The starting design was a 126-residue nanobody modelled against a PadR family transcriptional regulator from Actinomycetes. It sat with CDR1 and CDR2 against a target loop, while its long CDR3 reached across the adjoining strand to the nearby helices.

Target sequence: MDATQLLKGVLDAAVLAVVQREDGYGYDVVRRLRDAGLAEVGDASVYGTLRRLYAAGALSTYVVPSEGGPHRKYYSITPAGHELLGEQRAGWEQFSQTLTRLIAPSASAEAGPGSVTTPAPAPGSTPAPPPDPMSASAARTPEGADA

Starting binder sequence: QVQLQESGGGLVAAGGSLRLSCAASGNIFIFNVMGWYRQAPGKERELVASISYGGSTNYADSVKGRFTISRDNAKNTVYLAMASLKPEDTAVYYCAAELYDGPPNPELPEELVDYWGQGTQVTVSS

Computed backbone of the complex, before any changes:
Amino acid sequence: MDATQLLKGVLDAAVLAVVQREDGYGYDVVRRLRDAGLAEVGDASVYGTLRRLYAAGALSTYVVPSEGGPHRKYYSITPAGHELLGEQRAGWEQFSQTLTRLIAPSASAEAGPGSVTTPAPAPGSTPAPPPDPMSASAARTPEGADA
Amino acid sequence: QVQLQESGGGLVAAGGSLRLSCAASGNIFIFNVMGWYRQAPGKERELVASISYGGSTNYADSVKGRFTISRDNAKNTVYLAMASLKPEDTAVYYCAAELYDGPPNPELPEELVDYWGQGTQVTVSS
């Protein structure tokens, strides 16, 4: 597996999740990602991700005036960003569940006692609600177009 | 909308001098780092010099001792005094500015540049 490509997909979701919890300026996002356990993430990768997500409409920015010093730029998640995070979470969940089944020591006994609960959708999906993905779809946060 | 406007470019003989200016207009922010990039034909854009709001400077090795960057925070303007110009300095020079994004760093990496000027041509004849 190409760790660079895996990290890229994970980094998008991680940045969106951090900013969803609380608006932040660029270095603040770097710090929070490292504190969450992505200790090897580079500053340039995080800043590039923030810029790309902004250009894609998943993040917006605002500028906070300072008291005679430089103005600071903050990032905020948009409705499109919420949608993208949901898609990436869902994809990751499905991918990780699939990979876990493939590399498990008992992969040849796929339906053994205590089998994993879900043949889930694509890896990285949102944690499934109760097993029935019904017509009464939960109040999934609308992914919404960017403002 | 914030706009950066360069001036002072032109044609100069080798060994000569030029002074570039870049002024911000529109909804004016107080920028953390301002600076200059340049791009010669067939080459990648490179940082020439940058200066933080507090006056800390950074220079490319190729221009140290020949170029001096300064800024006027009240006018939101950055200057590049270029002396002892060489034909290798021929390029389009771009003004660049960054909003505050964390600990001060005068290096002004390209991914942190929030605003670019349109560029001004500097041509050094041999």

Residues are numbered sequentially along each chain, without an antibody numbering scheme. All structures and changes in binding were predicted computationally, and none was confirmed by measurement.

Binder F29, I30, N32 and Y53 gathered around target V63 and the G68 to H71 loop. In CDR3, Y100 and D101 made backbone hydrogen bonds with target H71 and Y27, respectively. Binder P103 lay on target Y27, L112 lay on target Y47, and D114 formed a salt bridge with target K73.

In round 1, the binder was altered by Y100→Q and G102→S, both in CDR3. Its predicted grip on the target stayed about as it was, and the starting design was kept. Q100 gave up the tyrosine's packing on target P70, but hydrogen bonded to R72 and added a backbone bond with K73. S102 packed on target Y47, and binder D101 gained a salt bridge with target R51. The new polar contacts may have offset the loss of the ring.

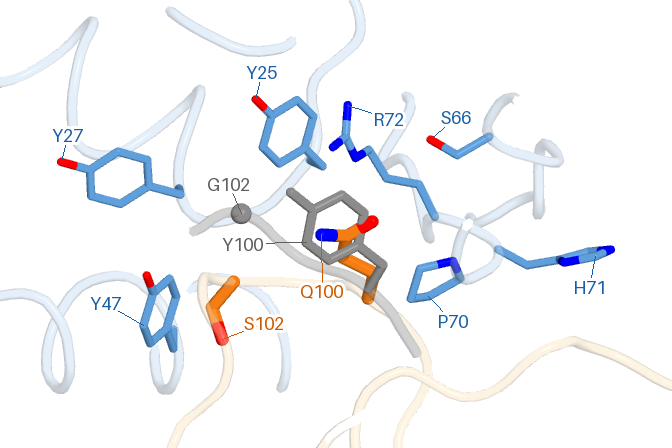
Y100→Q and G102→S beside target Y25, Y27, Y47 and P70 to R72, with old side chains in gray, new ones in orange and target residues in blue. In every panel, a dashed line is a polar contact in that particular model; only those that persist from model to model count as bonds in the text.

The round 2 variant, F31→V in CDR1 with Y53→R in CDR2, behaved in the model as roughly equivalent to the starting design, which was retained. Y53 had packed on target G69 and P70 and hydrogen bonded to the G68 backbone, while F31 had only grazed P70. Neither replacement held a stable contact, and the binder adopted a different pose. The tie therefore said little about the original site.

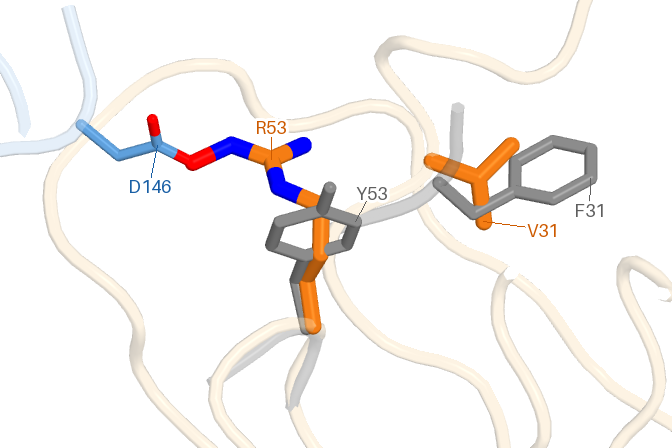
Y53→R and F31→V with target D146, the old binder overlaid on the new pose.

As for round 3, with Y100→F, D101→T and D114→Y, the binder was predicted to bind far worse. It could no longer be placed reliably on the target. The swaps removed two CDR3 carboxylates, one that had hydrogen bonded to the target G26 backbone and one that had paired with K73. Losing these plausibly mattered, although neither was separated from the loss of the Y100 hydroxyl.

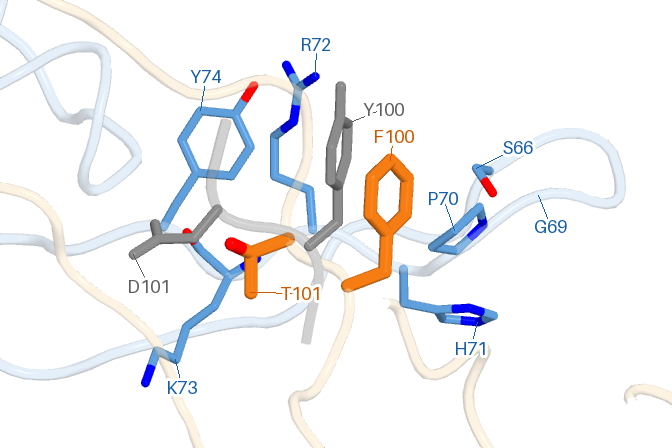
Y100→F and D101→T near target S66 and G69 to Y74, the variant overlaid on the earlier design's pose.

Round 4 combined F29→T, L112→Y and D114→K. All told, this variant was expected to bind much more weakly, and its position on the target was uncertain. Threonine offered less surface than the F29 ring that had covered target V63 and H71, and tyrosine added bulk where L112 had met target Y47. A lysine at 114 might also have repelled target K73, the aspartate's former partner.

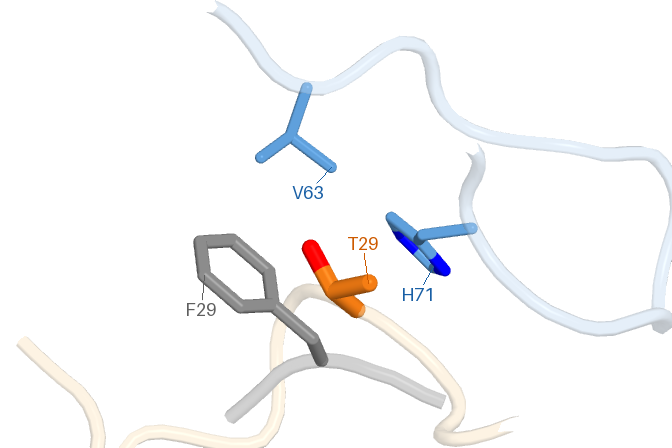
F29→T near target V63 and H71, the variant overlaid on the earlier design's pose.

Round 5 altered the starting design by E111→F alone, in CDR3. Its computed grip tightened, and the variant became the best design so far. The glutamate had contributed only a backbone hydrogen bond to target R51. Phenylalanine kept that bond and packed on target D43, A44 and Y47. The pose shifted, and binder D101 gained a backbone bond to target Y47. This helical surface apparently suited a broad nonpolar ring better than a carboxylate, which D43 may have disfavored.

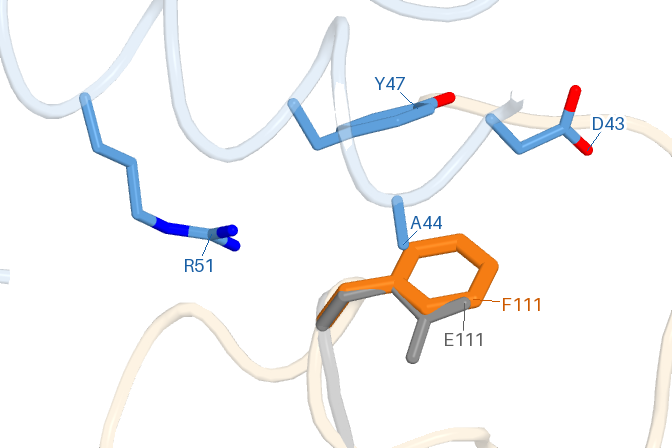
E111→F beside target D43, A44, Y47 and R51, the old binder overlaid on the new pose.

Built on that design, the round 6 variant carried I28→N, N32→M and L112→W and behaved as a severely compromised binder in the prediction. The pose changed. N28 packed on target P70 and H71, but M32 lost the asparagine's contact with P70. W112 lay against target R51 and Y75 instead of Y47. The large indole may not have fitted the leucine's place, though the CDR1 swaps could also have moved the binder.

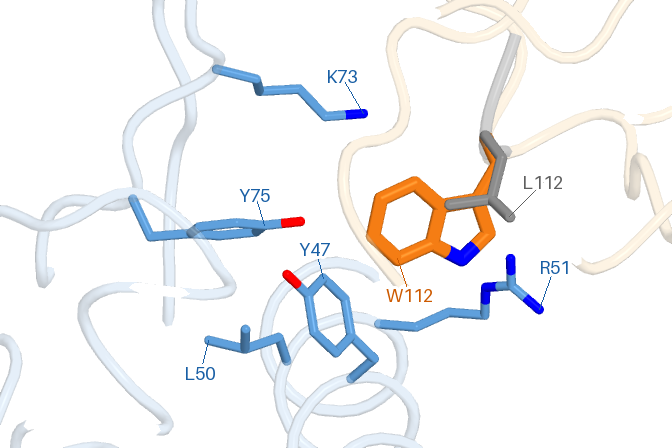
L112→W among target Y47, L50, R51, K73 and Y75, the old binder overlaid on the new pose.

With I28→Y, P103→V and F111→W in round 7, the binder ended up with far worse predicted binding. No dependable pose emerged. Larger rings had replaced I28, whose backbone had bonded to target H71, and F111 on the helix. Valine also removed the backbone constraint of the proline that had rested on target Y27. The effects of the three swaps could not be separated.

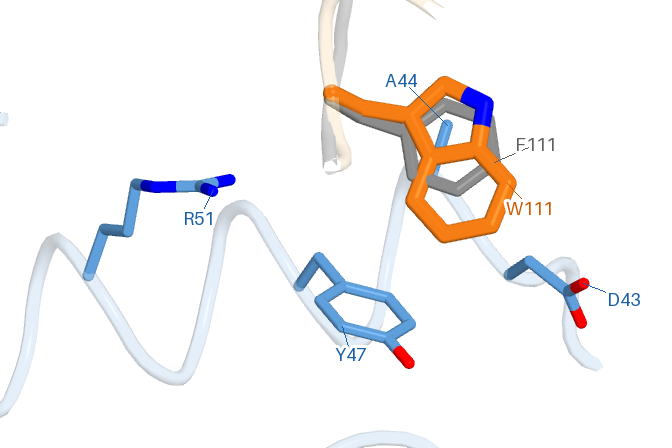
F111→W near target D43, A44, Y47 and R51, the variant overlaid on the earlier design's pose.

Round 8 tested F111→L by itself. The variant was computed to bind more weakly than the best design so far, so phenylalanine stayed. Leucine preserved the packing on target A44 and Y47 and the backbone bond to R51, but no longer reached D43. Hydrophobicity alone thus seemed insufficient, and the reach of the flat ring probably counted.

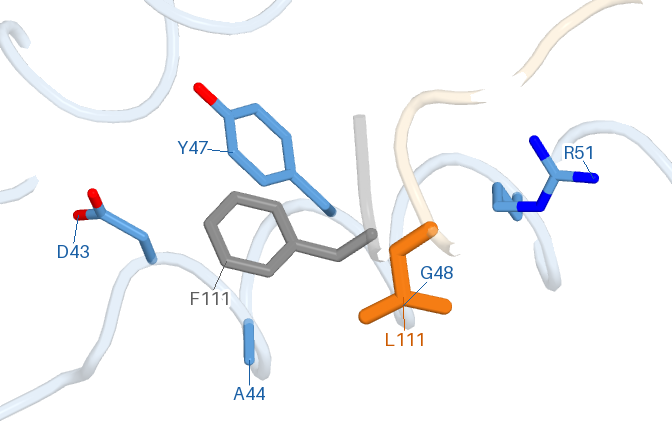
F111→L beside target D43, A44, Y47, G48 and R51.

In round 9, the binder received S56→N in CDR2, and L99→I and P103→Y in CDR3. Its modelled grip strengthened, and all three swaps were carried forward. The leucine had packed on target H71 and K73, and the β-branched isoleucine extended this to V63 and R72. Y103 kept the proline's contact with target Y27, added packing on D43 and Y47, and hydrogen bonded to D43. Position 56 made no lasting contact in either form.

The pose shifted as well. Binder Y100 gained packing on target Y25 and a backbone bond with K73, while D101 packed on target G26 but lost hydrogen bonds involving G26 and Y47. The two CDR3 swaps were the likelier sources of the gain, but neither was tested alone.

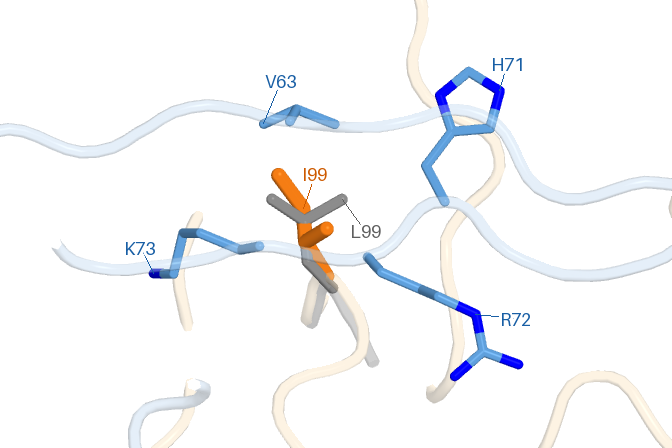
L99→I beside target V63, H71, R72 and K73.

The round 10 variant, Y53→S with Y103→M, behaved as a weaker binder in the model and was set aside. Serine only brushed target P70, where the tyrosine had covered both G69 and P70. Methionine still packed on target Y27 and Y47 but lost all contact with D43, having no hydroxyl to offer it. New CDR1 contacts with target H71 apparently did not compensate for removing the two rings.

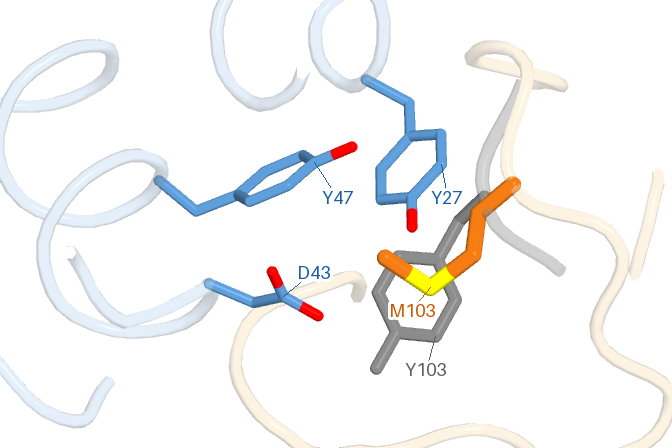
Y103→M beside target Y27, D43 and Y47.

As for F31→I and P104→W in round 11, the binder was expected to bind far worse. The prediction did not settle on a trustworthy pose. F31 had been marginal to target P70, whereas P104 had packed on target Y27. Replacing a compact, rigid proline with tryptophan may have crowded that contact or reshaped CDR3, although a structural role for F31 could not be excluded.

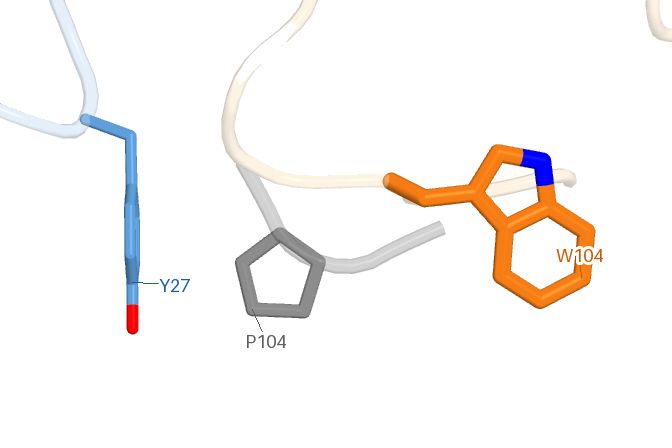
P104→W with target Y27.

Round 12 introduced E98→D and N105→P in CDR3. Overall, the variant was predicted to bind more strongly, and it became the best design so far. Neither position held a steady contact with the target before or after, so direct contacts did not explain the gain. Binder D101 did acquire a backbone-to-backbone hydrogen bond with target G26. The shorter acid or the stiffer proline may have helped to set the loop's shape.

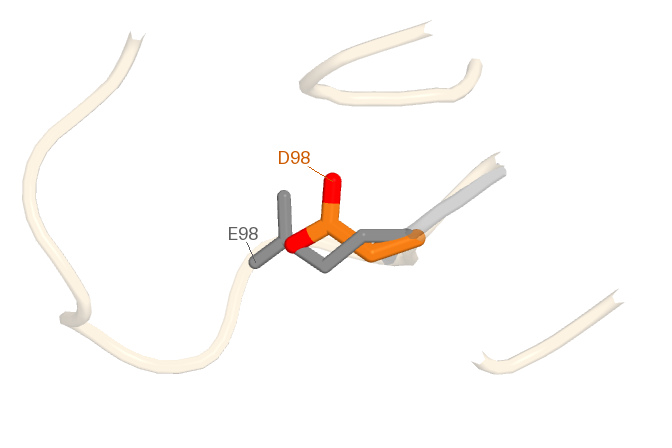
E98→D, with no target residue near enough to be drawn.

In round 13, that design was altered by Y53→F and F111→W. Its computed grip was essentially unchanged, and the swaps were not adopted. F53 packed on target G68, G69 and P70 as the tyrosine had, suggesting that the hydroxyl was dispensable. W111 likewise reproduced the contacts with target D43, A44, Y47 and R51. Its tolerance here pointed to the other swaps as the trouble in round 7, although the surrounding sequence had since changed.

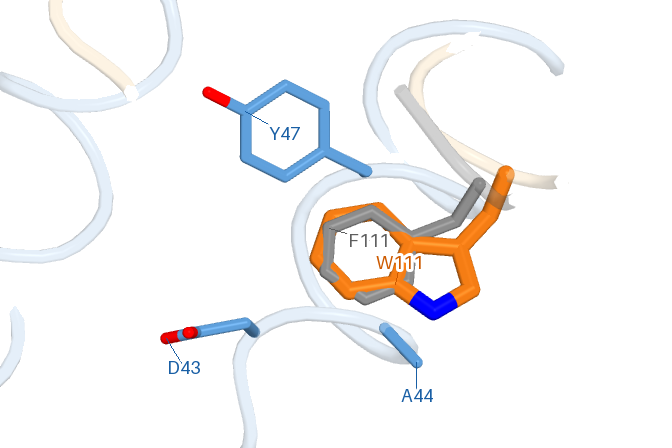
F111→W beside target D43, A44 and Y47.

The round 14 variant, bearing F29→R, D101→F and F111→V, behaved as a greatly weakened binder in the prediction. It lacked a credible pose. D101 had sat closely against target G26, Y27 and Y47, where phenylalanine would add bulk and offer no side-chain hydrogen bond. Arginine put a charge where F29 had met the nonpolar target V63, and valine at 111 was even shorter than the leucine of round 8. Any of these could have contributed.

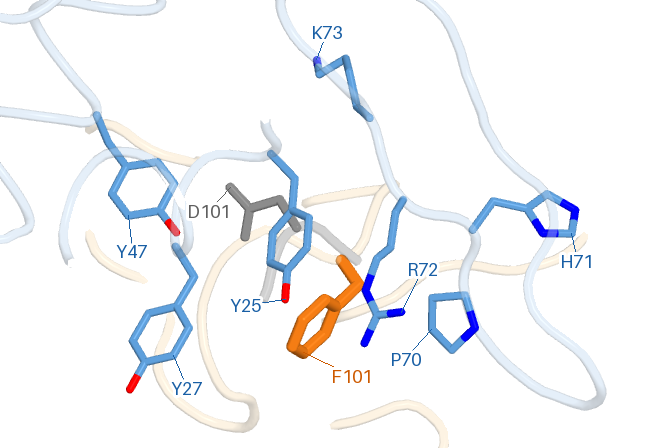
D101→F near target Y25, Y27, Y47 and P70 to K73.

For F29→I with Y100→T in round 15, the binder ended up with much poorer modelled binding. I29 lost the packing on target V63 and only skimmed H71. T100 kept the backbone bonds with target H71 and K73, but packed on R72 instead of Y25. Binder D101 also lost its backbone bond with target G26. The backbone pairing along the target strand was apparently not enough once both side chains were shortened.

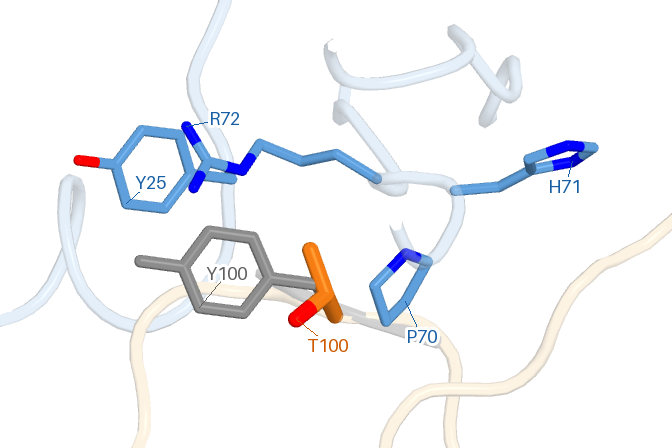
Y100→T near target Y25, P70, H71 and R72.

Round 16 made the single swap F111→P. All told, this variant was computed to bind far more weakly. Proline kept the backbone bond to target R51 but packed only on A44, leaving D43 and Y47. Binder Y103 also lost its hydrogen bond to target D43. Together with the leucine result, this suggested that position 111 needed to span the helical patch, and that its ring might also support Y103.

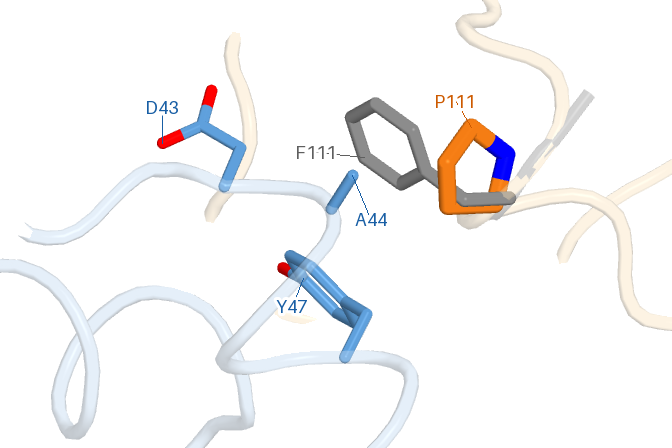
F111→P beside target D43, A44 and Y47.

In round 17, the binder was changed by Y100→E, D101→S and Y103→W. Its predicted grip loosened greatly, and the swaps were discarded. E100 formed a salt bridge with target R72 but left Y25. S101 lost the contacts with target G26 and the packing on Y47. W103 still packed on target D43 and Y47, but lost both the Y27 contact and the hydrogen bond to D43. The new charge pair seemingly could not make up for these losses.

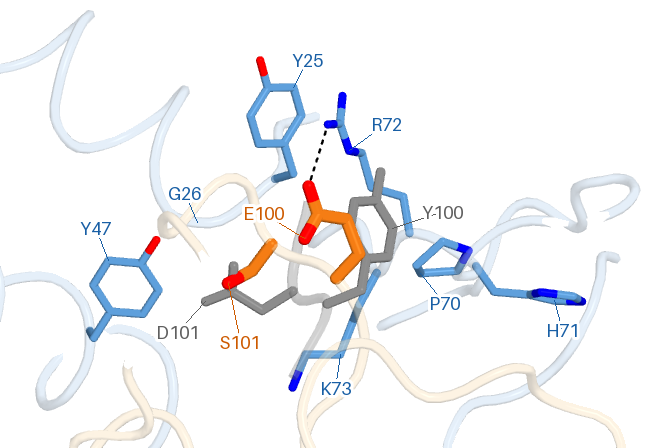
D101→S and Y100→E near target Y25, G26, Y47 and P70 to K73.

The best design overall was the one from round 12, carrying S56→N, E98→D, L99→I, P103→Y, N105→P and E111→F. It was predicted to bind far better than the starting design, with a confidently modelled interface.

Final binder sequence: QVQLQESGGGLVAAGGSLRLSCAASGNIFIFNVMGWYRQAPGKERELVASISYGGNTNYADSVKGRFTISRDNAKNTVYLAMASLKPEDTAVYYCAADIYDGYPPPELPEFLVDYWGQGTQVTVSS

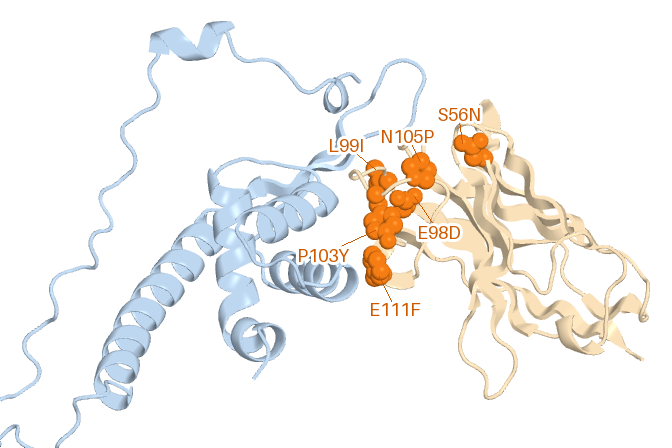
The whole final complex, with the target in pale blue, the binder in pale orange and the side chains that differ from the start as orange spheres.

For this target, the predictions favored aromatic coverage of the helical patch at D43, A44 and Y47. The clearest evidence was at binder position 111, where phenylalanine outperformed glutamate, leucine and proline in single swaps, and tryptophan appeared acceptable. They also favored tyrosine at binder 103, lying on target Y27 and Y47 with its hydroxyl available to D43.

The remaining preferences rested on combined swaps and were less certain. Along the target strand, the models favored isoleucine at binder 99 and backbone pairing from position 100, where tyrosine served and glutamine was tolerated in the starting design. They favored small acidic residues at binder 101, against target G26, Y27 and Y47, and at 114, paired with target R51 and K73. Rings suited binder 29, on target V63, and binder 53, on the target G68 to P70 loop. Aspartate at binder 98 and proline at 105 were favored as a pair, without direct contact. The changes to avoid were shortening the side chain at 111, replacing F29 or either of the aspartates at 101 and 114, and putting large aromatics in place of P104 or L112.